# Mutating a minibinder against a LytTR-type domain

The surface covered by the binder was a patch of β-strands and adjoining loops on an HTH LytTR-type domain-containing protein from Sphingobacterium. It mixed hydrophobic side chains with histidines, glutamates and lysines.

Target sequence: MYMTSIESLKYLIKERDVTLIISAADITHCVSMGAHTELVRRNEKGYVIKKNIKTVLEELSHPYFIRVSRSLVVNLQYLKCIHNREKQIELESGIRLEFSIAAFKLTQEVEHIFKNGSKTYSLY

The starting design was a helical minibinder of 77 residues: MSESDIEDRRELEKMMREMRRAAKEKDMKKLIKVGKRIFKRFKGNSDVLIRGYKLFQHLAYEVNGRYMSFAELLAAD

Predicted structure:
């Protein structure tokens, strides 16, 4: 059982003249673009921020955000299935994204998180 | 600003004009094709890449009524 509701979690995006406050629950996945990270949101415009994906993951600090490759963090709320042979996750939207960690490790981590709701660590 | 940075910005501006034309024509396939070219061309220059991608996002929304993520763009065919 996890203790913090993702629905109440906010993420702050600091721009030059404004601080944007977004709901972390709306973030479906994060994609590394080198020195920048894209925050992809369900049904809304995403944000590209000048912050690396490791820092973004640390700031989100919620067990549902799991890093599955060098370039990809996924929000488990939107994980529909894991295609083990293709090494792809499928999100609720139907989009398929490649992961690079071993499929059994990803499955173990997902099971652990749903059972305990507590442990956050990078598989990378 | 270096000579290569000036060239990159000029080339990006040309591709951005191509994207605007594709959006005017409501041609999502052409818009995706140019977006993929921007990624391939500017992969190692994230500031240039992101400027082009932000225009792509805006225009994709205008054409299709929904946003297309960077991951979706790369996977599109």
């Amino acid at each position: 059982m996890y203790m913090t509701s993702i629905e109440s979690l906010k993420y702050l995006i600091k721009e030059r003249d404004v601080t944007l406050i977004i709901s972390a629950a709306d973030i479906t996945h994060c994609v590394s673009m080198g020195a920048h990270t894209e925050l992809v949101r369900r049904n809304e415009k995403g944000y590209v921020i000048k912050k690396n994906i490791k820092t973004v993951l640390e700031e989100l600090s919620h067990p549902y955000f799991i890093r599955v490759s060098r370039s990809l963090v996924v929000n488990l709320q939107y994980l529909k299935c894991i295609h083990n042979r293709e090494k792809q996750i499928e999100l609720e939207s139907g989009i398929r994204l490649e992961f690079s960690i071993a499929a059994f490790k990803l499955t173990q981590e997902v099971e652990h998180i749903f059972k305990n709701g507590s442990k956050t660590y990078s598989l990378y | 600003m270096s000579e290569s940075d000036i060239e990159d910005r000029r080339e990006l501006e040309k591709m951005m004009r191509e994207m605007r034309r594709a959006a005017k024509e409501k041609d999502m396939k052409k818009l995706i094709k140019v977006g993929k070219r921007i990624f391939k061309r500017f992969k190692g220059n994230s500031d240039v890449l992101i400027r082009g991608y932000k225009l792509f996002q805006h225009l994709a929304y205008e054409v299709n009524g929904r946003y297309m993520s960077f991951a979706e763009l790369l996977a599109a065919d």

Each variant was made from the best design so far, called the incumbent, and compared with it. All structures and effects on binding were computed from a model's assessment of the interface, and none was measured.

## Variant 1: E72N

The E72N variant seemed, in the prediction, to bind about as strongly as the starting design. The mutation removed a negative charge from binder helix 4. Neither design could be placed reliably on the target, so there were no contacts to interpret, and the start remained the incumbent.

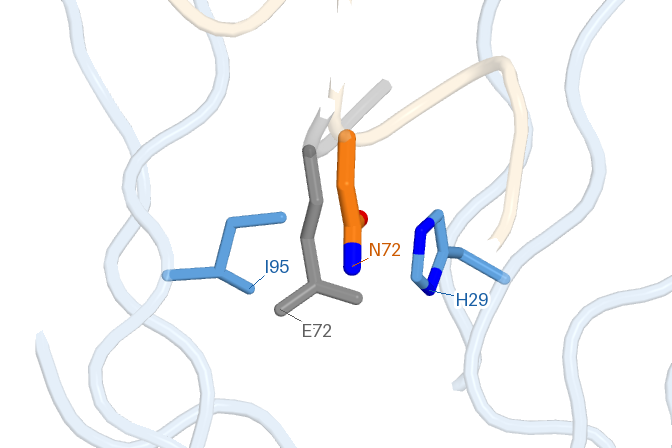
E72N is shown with the old side chain in gray, the new one in orange, and target His29 and Ile95 in blue. Dashes in these pictures mark polar contacts in a single prediction; some don't hold up in repeat predictions, and the text doesn't count them.

## Variant 2: Y67L

Relative to the incumbent, Y67L was predicted to be detrimental to binding. An aromatic residue in a binder loop became a smaller aliphatic one. The binding mode was uncertain before and after, leaving the loss unexplained, and Tyr67 stayed.

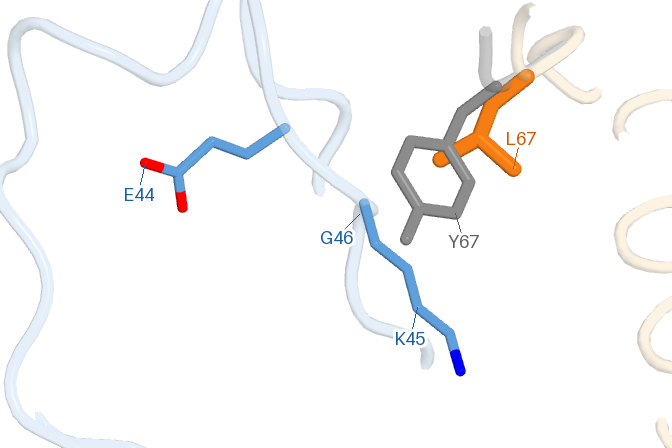
Y67L is shown with target Glu44, Lys45 and Gly46.

## Variant 3: F70S

F70S, in binder helix 4, strengthened predicted binding. With Phe70 the binder had lacked a well-defined position, whereas Ser70 hydrogen-bonded to target Glu38 through both its backbone and its side chain. A small hydroxyl group probably suited that carboxylate better than a bulky nonpolar ring did. F70S was carried forward.

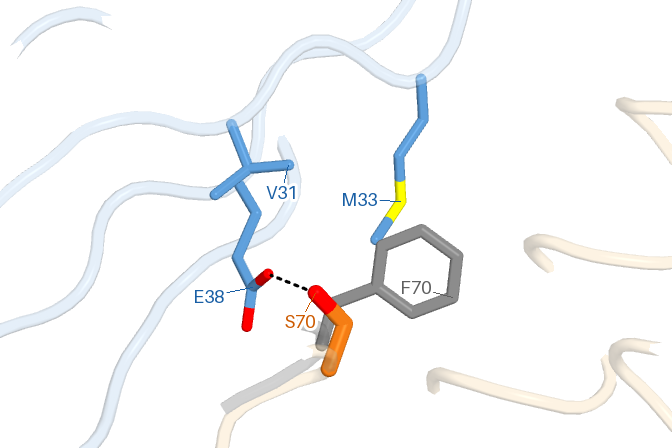
F70S is shown with target Val31, Met33 and Glu38.

## Variant 4: Y53L

The predicted call on Y53L was greatly reduced binding. Tyr53, in binder helix 3, had rested against target Met33, Glu38 and Val48 and hydrogen-bonded to Glu38. With leucine, the complex lost its defined arrangement. Tyrosine was retained, its ring and hydroxyl apparently matching a spot that was both greasy and charged.

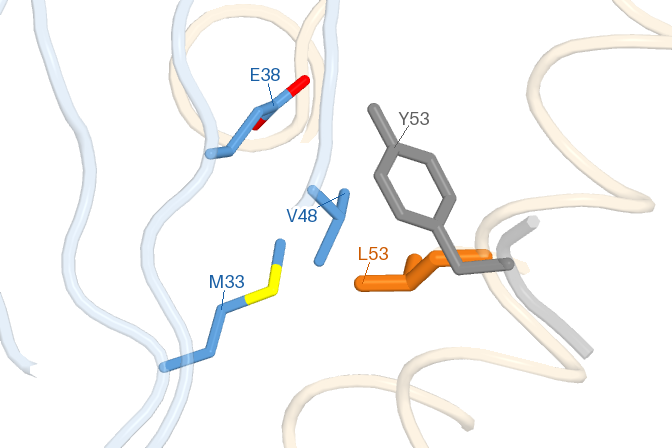
Y53L is shown with target Met33, Glu38 and Val48.

## Variant 5: I6L

With I6L, the modelled complex seemed just as tightly bound. Neither isoleucine nor leucine at this position in binder helix 1 made consistent contact with the target, which fitted the lack of effect. The incumbent stood.

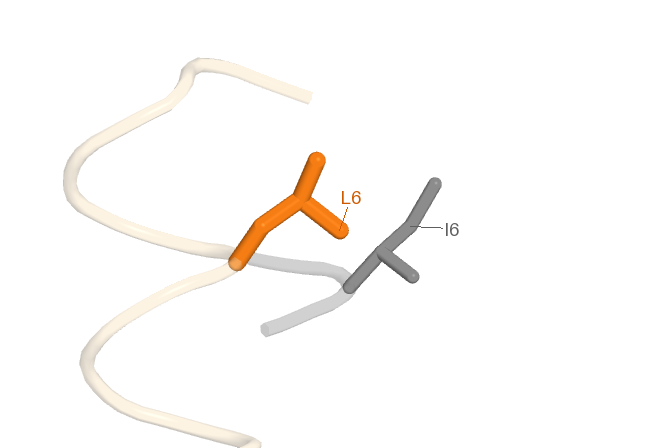
I6L is shown with no target residue near enough to draw.

## Variant 6: I50V and E72D

For I50V with E72D, predicted binding was much higher. In binder helix 3, Val50 lay against target Met33, His36 and Val48, as isoleucine had. In helix 4, Asp72 only grazed target Ile95, like the glutamate before it. Elsewhere, binder Asp47 gained a salt bridge to target Lys50.

Trimming one carbon at binder position 50 may have let helix 3 settle more favorably, but neither mutation was tested alone, so the gain belonged to the pair. Both joined the incumbent.

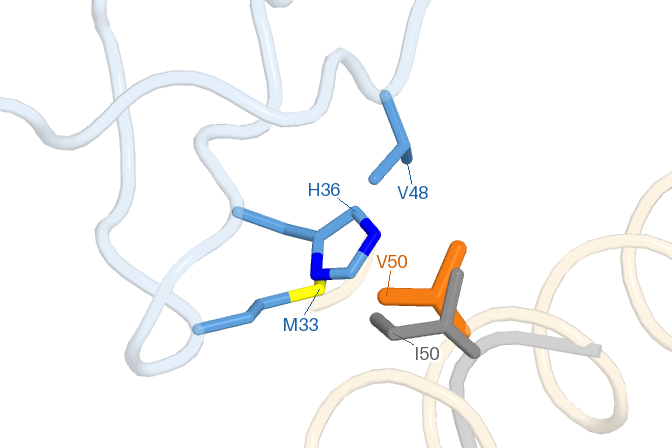
I50V is shown with target Met33, His36 and Val48.

## Variant 7: V50F

The V50F variant appeared in the model to bind far less strongly than the incumbent. Valine had nestled among target Met33, His36 and Val48, but with phenylalanine no dependable placement emerged. The ring was probably too large for the space between helix and target, and Val50 stayed.

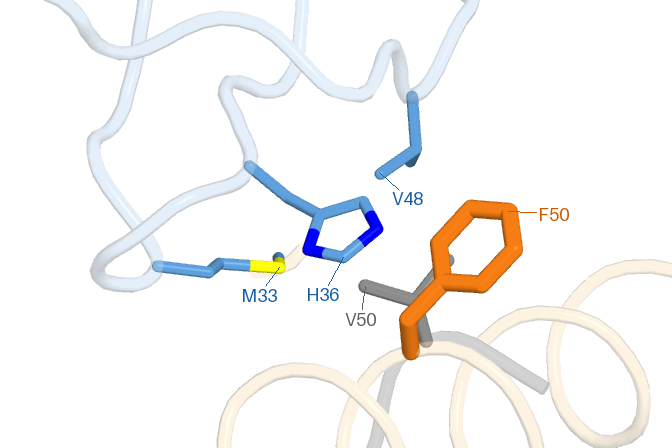
V50F is shown with target Met33, His36 and Val48.

## Variant 8: H58D

H58D was expected to be neutral for binding. His58, in binder helix 3, had no regular partner on the target, and aspartate merely brushed target Lys45. Bringing opposite charges near each other produced no salt bridge here, and the mutation was not kept.

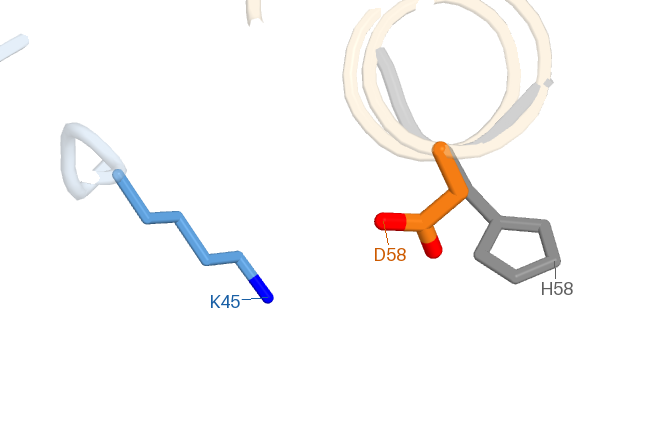
H58D is shown with target Lys45.

## Variant 9: D72S

D72S, in binder helix 4, left predicted binding about where it was. Serine made the same marginal contact with target Ile95 as aspartate, suggesting that the negative charge mattered little. The incumbent kept Asp72.

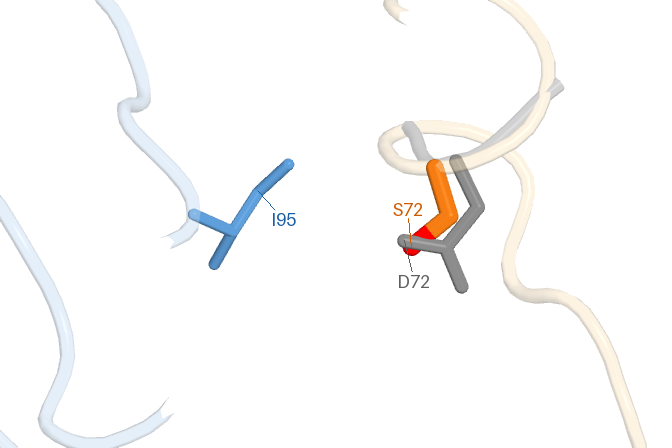
D72S is shown with target Ile95.

## Variant 10: S70L

The computed verdict on S70L was a large reduction in binding. Leucine kept the backbone hydrogen bond to target Glu38 and leaned on target Met33, but could not make serine's side-chain hydrogen bond. Binder Ser46 and Leu49 gained contacts with Met33 while binder Phe39 lost its own, and binder Gln57 gained a hydrogen bond to Glu38.

These additions did not compensate, and Ser70 stayed. Since phenylalanine had also fared worse than serine, the position seemed to favor small size, a hydroxyl, or both.

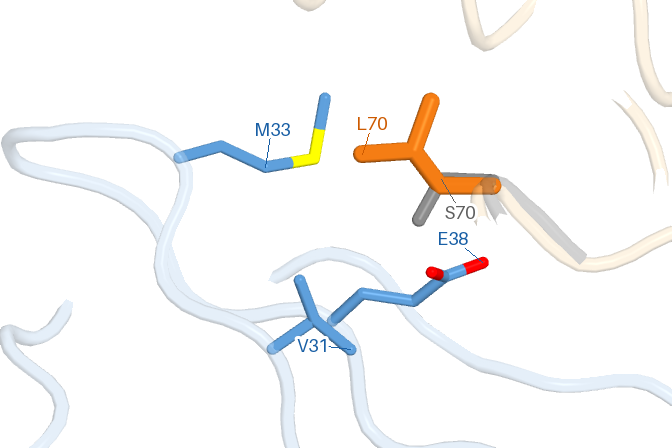
S70L is shown with target Val31, Met33 and Glu38.

## Variant 11: Y53K

With Y53K, the predicted complex seemed far more loosely bound. Tyrosine's contacts with target Met33, Glu38 and Val48 gave way to an uncertain binding mode. Lysine could in principle pair with Glu38, but like leucine it lacked the flat ring that probably provided packing and held a hydrogen-bond donor in place. Tyr53 was retained.

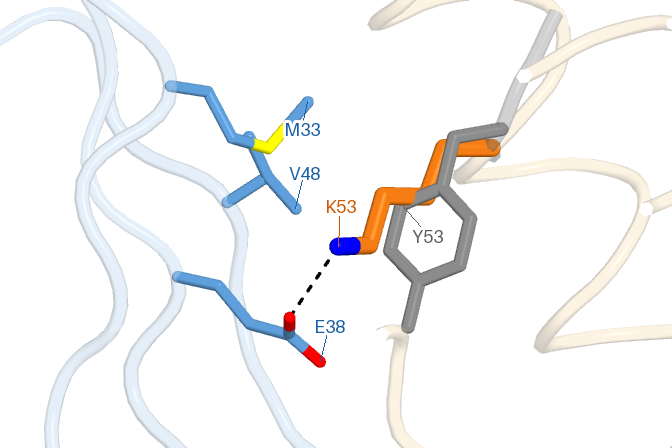
Y53K is shown with target Met33, Glu38 and Val48.

## Variant 12: D47F

For D47F, computed binding was lower. This mutation in binder helix 3 traded the salt bridge to target Lys50 for packing against target Ala35, His36 and Lys50, while binder Ala71 gained contact with target Ile95. The charge pair was apparently worth more than the added nonpolar contact, and Asp47 stayed.

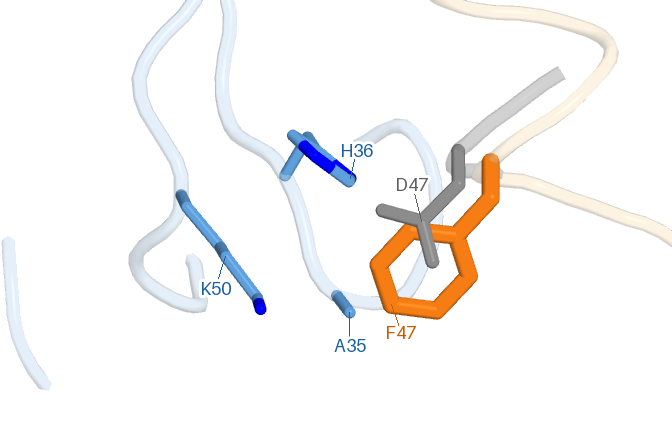
D47F is shown with target Ala35, His36 and Lys50.

## Variant 13: A60V

The A60V variant was predicted to bind about as strongly as the incumbent. Although this position lay on binder helix 3 along with several interface residues, neither alanine nor valine engaged the target consistently. The mutation was not carried forward.

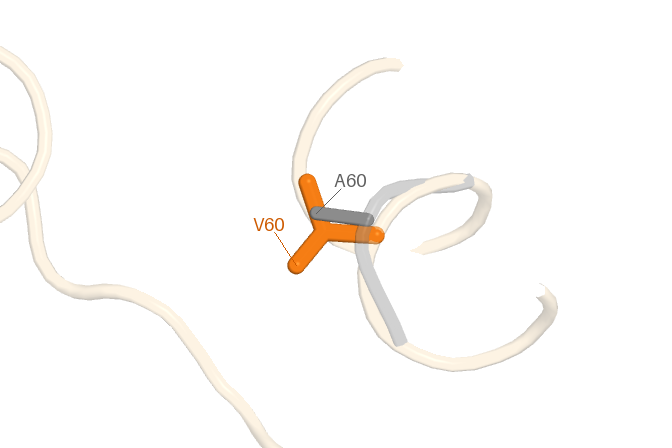
A60V is shown with no target residue near enough to draw.

## Variant 14: Y67W

Relative to the incumbent, Y67W was predicted to benefit binding. In the binder loop, tyrosine had lain against target Lys45, whereas tryptophan covered both Glu44 and Lys45. Binder Ala71 also came to rest on target Ile95.

Charged residues have hydrocarbon stems against which a broad ring can lie. That could explain the gain, and it agreed with the earlier loss from the smaller leucine, though that came in a different background. Y67W joined the incumbent.

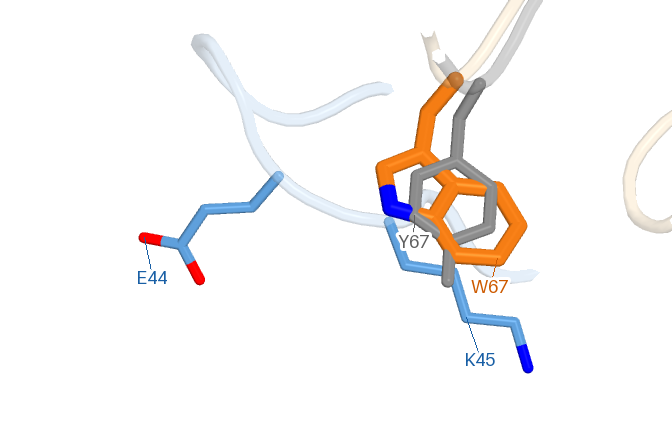
Y67W is shown with target Glu44 and Lys45.

## Variant 15: V50G

V50G, in binder helix 3, greatly weakened modelled binding. In the current incumbent, valine sat against target His36 and Val48, which glycine scarcely reached. Binder Ser46 exchanged its hydrogen bond to His36 for contact with target Gly34, and binder Trp67 lost target Glu44. Binder Lys54 gained a salt bridge to target Glu15 and a hydrogen bond to the Val48 backbone.

Glycine probably left a gap in the interface and may also have destabilized the helix. Val50 stayed.

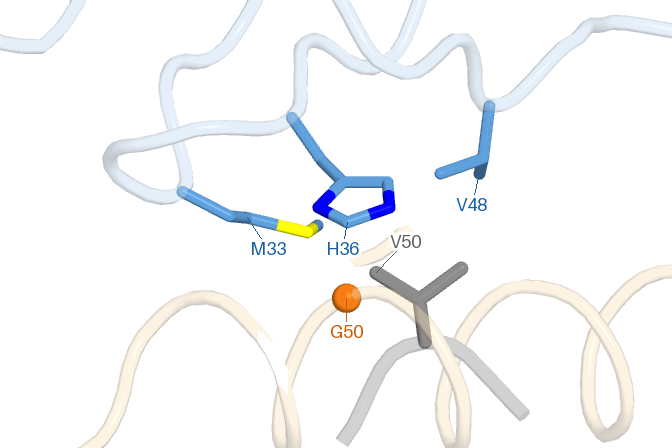
V50G is shown with target Met33, His36 and Val48.

## Variant 16: D72P and A75G

The predicted call on D72P with A75G was reduced binding. Both original residues in binder helix 4 had skimmed target Ile95. Pro72 met it more fully, but Gly75 and binder Ala71 lost their contact with it. Binder Ser46 gained hydrogen bonds to the backbone of target Met33 and Ala35, while the salt bridge from binder Asp47 to target Lys50 disappeared.

Proline and glycine can each disturb a helix, so either might have shifted the binder. Neither was kept.

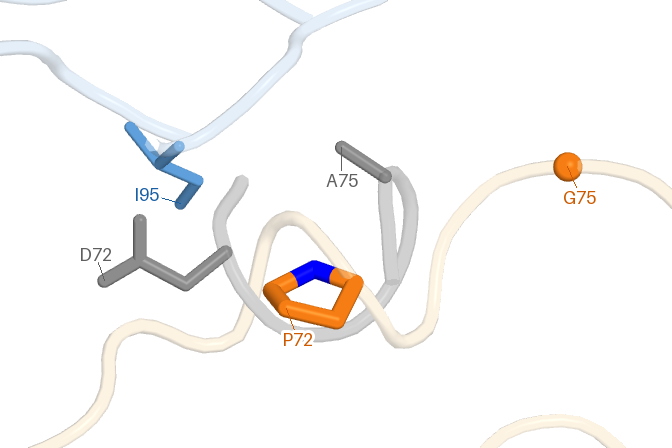
D72P and A75G are shown with target Ile95, the old binder superimposed on the new pose.

## Variant 17: V50M and D72E

With V50M and D72E, the modelled complex seemed much more loosely bound. Methionine reached target Met33 as well as valine's partners, His36 and Val48, while binder position 72 still only grazed target Ile95. Binder Ser46 gained a hydrogen bond to the Met33 backbone, and binder Lys54 settled against Val48.

The added contacts did not explain the loss. Crowding by methionine would fit the V50F result, but its effect was not separated from that of D72E. The incumbent stood.

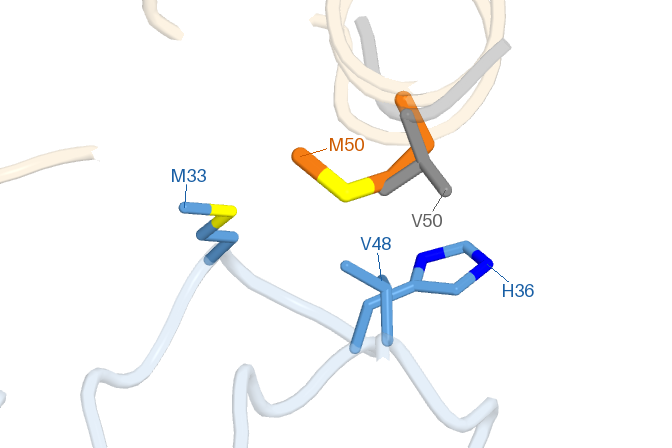
V50M is shown with target Met33, His36 and Val48.

## Variant 18: K54Y

For K54Y, predicted binding was lower. Lys54, in binder helix 3, had made only glancing contact with target Val48, whereas tyrosine pressed against it and hydrogen-bonded to its backbone. These contacts offered no reason for the decline, and Lys54 was retained.

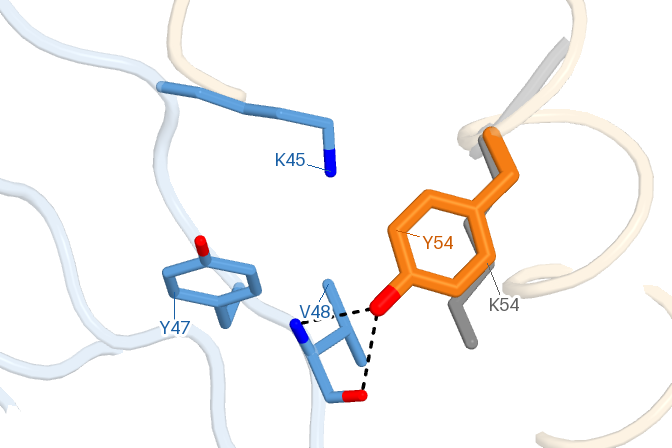
K54Y is shown with target Lys45, Tyr47 and Val48.

## The final design

The best design overall was variant 14, which carried I50V, Y67W, F70S and E72D. It was predicted to bind far better than the start, and its interface was modelled with confidence.

Final sequence: MSESDIEDRRELEKMMREMRRAAKEKDMKKLIKVGKRIFKRFKGNSDVLVRGYKLFQHLAYEVNGRWMSSADLLAAD

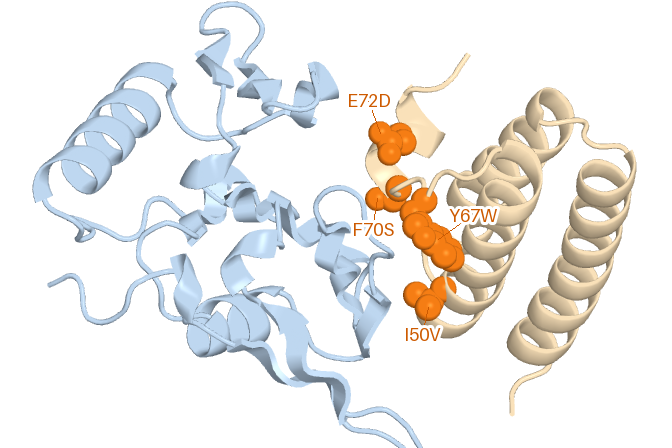
The final complex is shown with the target in pale blue, the binder in pale orange, and the side chains that differ from the start as orange spheres.

## What this target wanted from a binder

On binder helix 3, the predictions favored tyrosine at position 53, lying across target Met33 and Val48 and hydrogen-bonding to Glu38. They also favored a compact hydrophobic residue, valine, at position 50 against target His36 and Val48, and an aspartate at position 47 paired with target Lys50.

Further along the binder, they favored a large aromatic at position 67, covering target Glu44 and Lys45, and a small hydrogen-bond donor, serine, at position 70 as another partner for Glu38. Supporting contacts, never tested by mutation, joined binder Phe39, Ser46, Ser69 and Ala71 to target Met33, His36, Val40 and Ile95, respectively. The single mutations tried at binder positions 6, 58, 60 and 72 made little difference.

The predictions disfavored removing the binder's aromatic ring at 53 or 67, placing a bulky hydrophobic residue at 47 or 70, using glycine or phenylalanine at 50, and putting tyrosine at 54. They also went against the pairs V50M with D72E and D72P with A75G. Several of these variants gained contacts yet fared worse, so the predictions appeared to reward side chains of suitable size and polarity more than extra contact alone.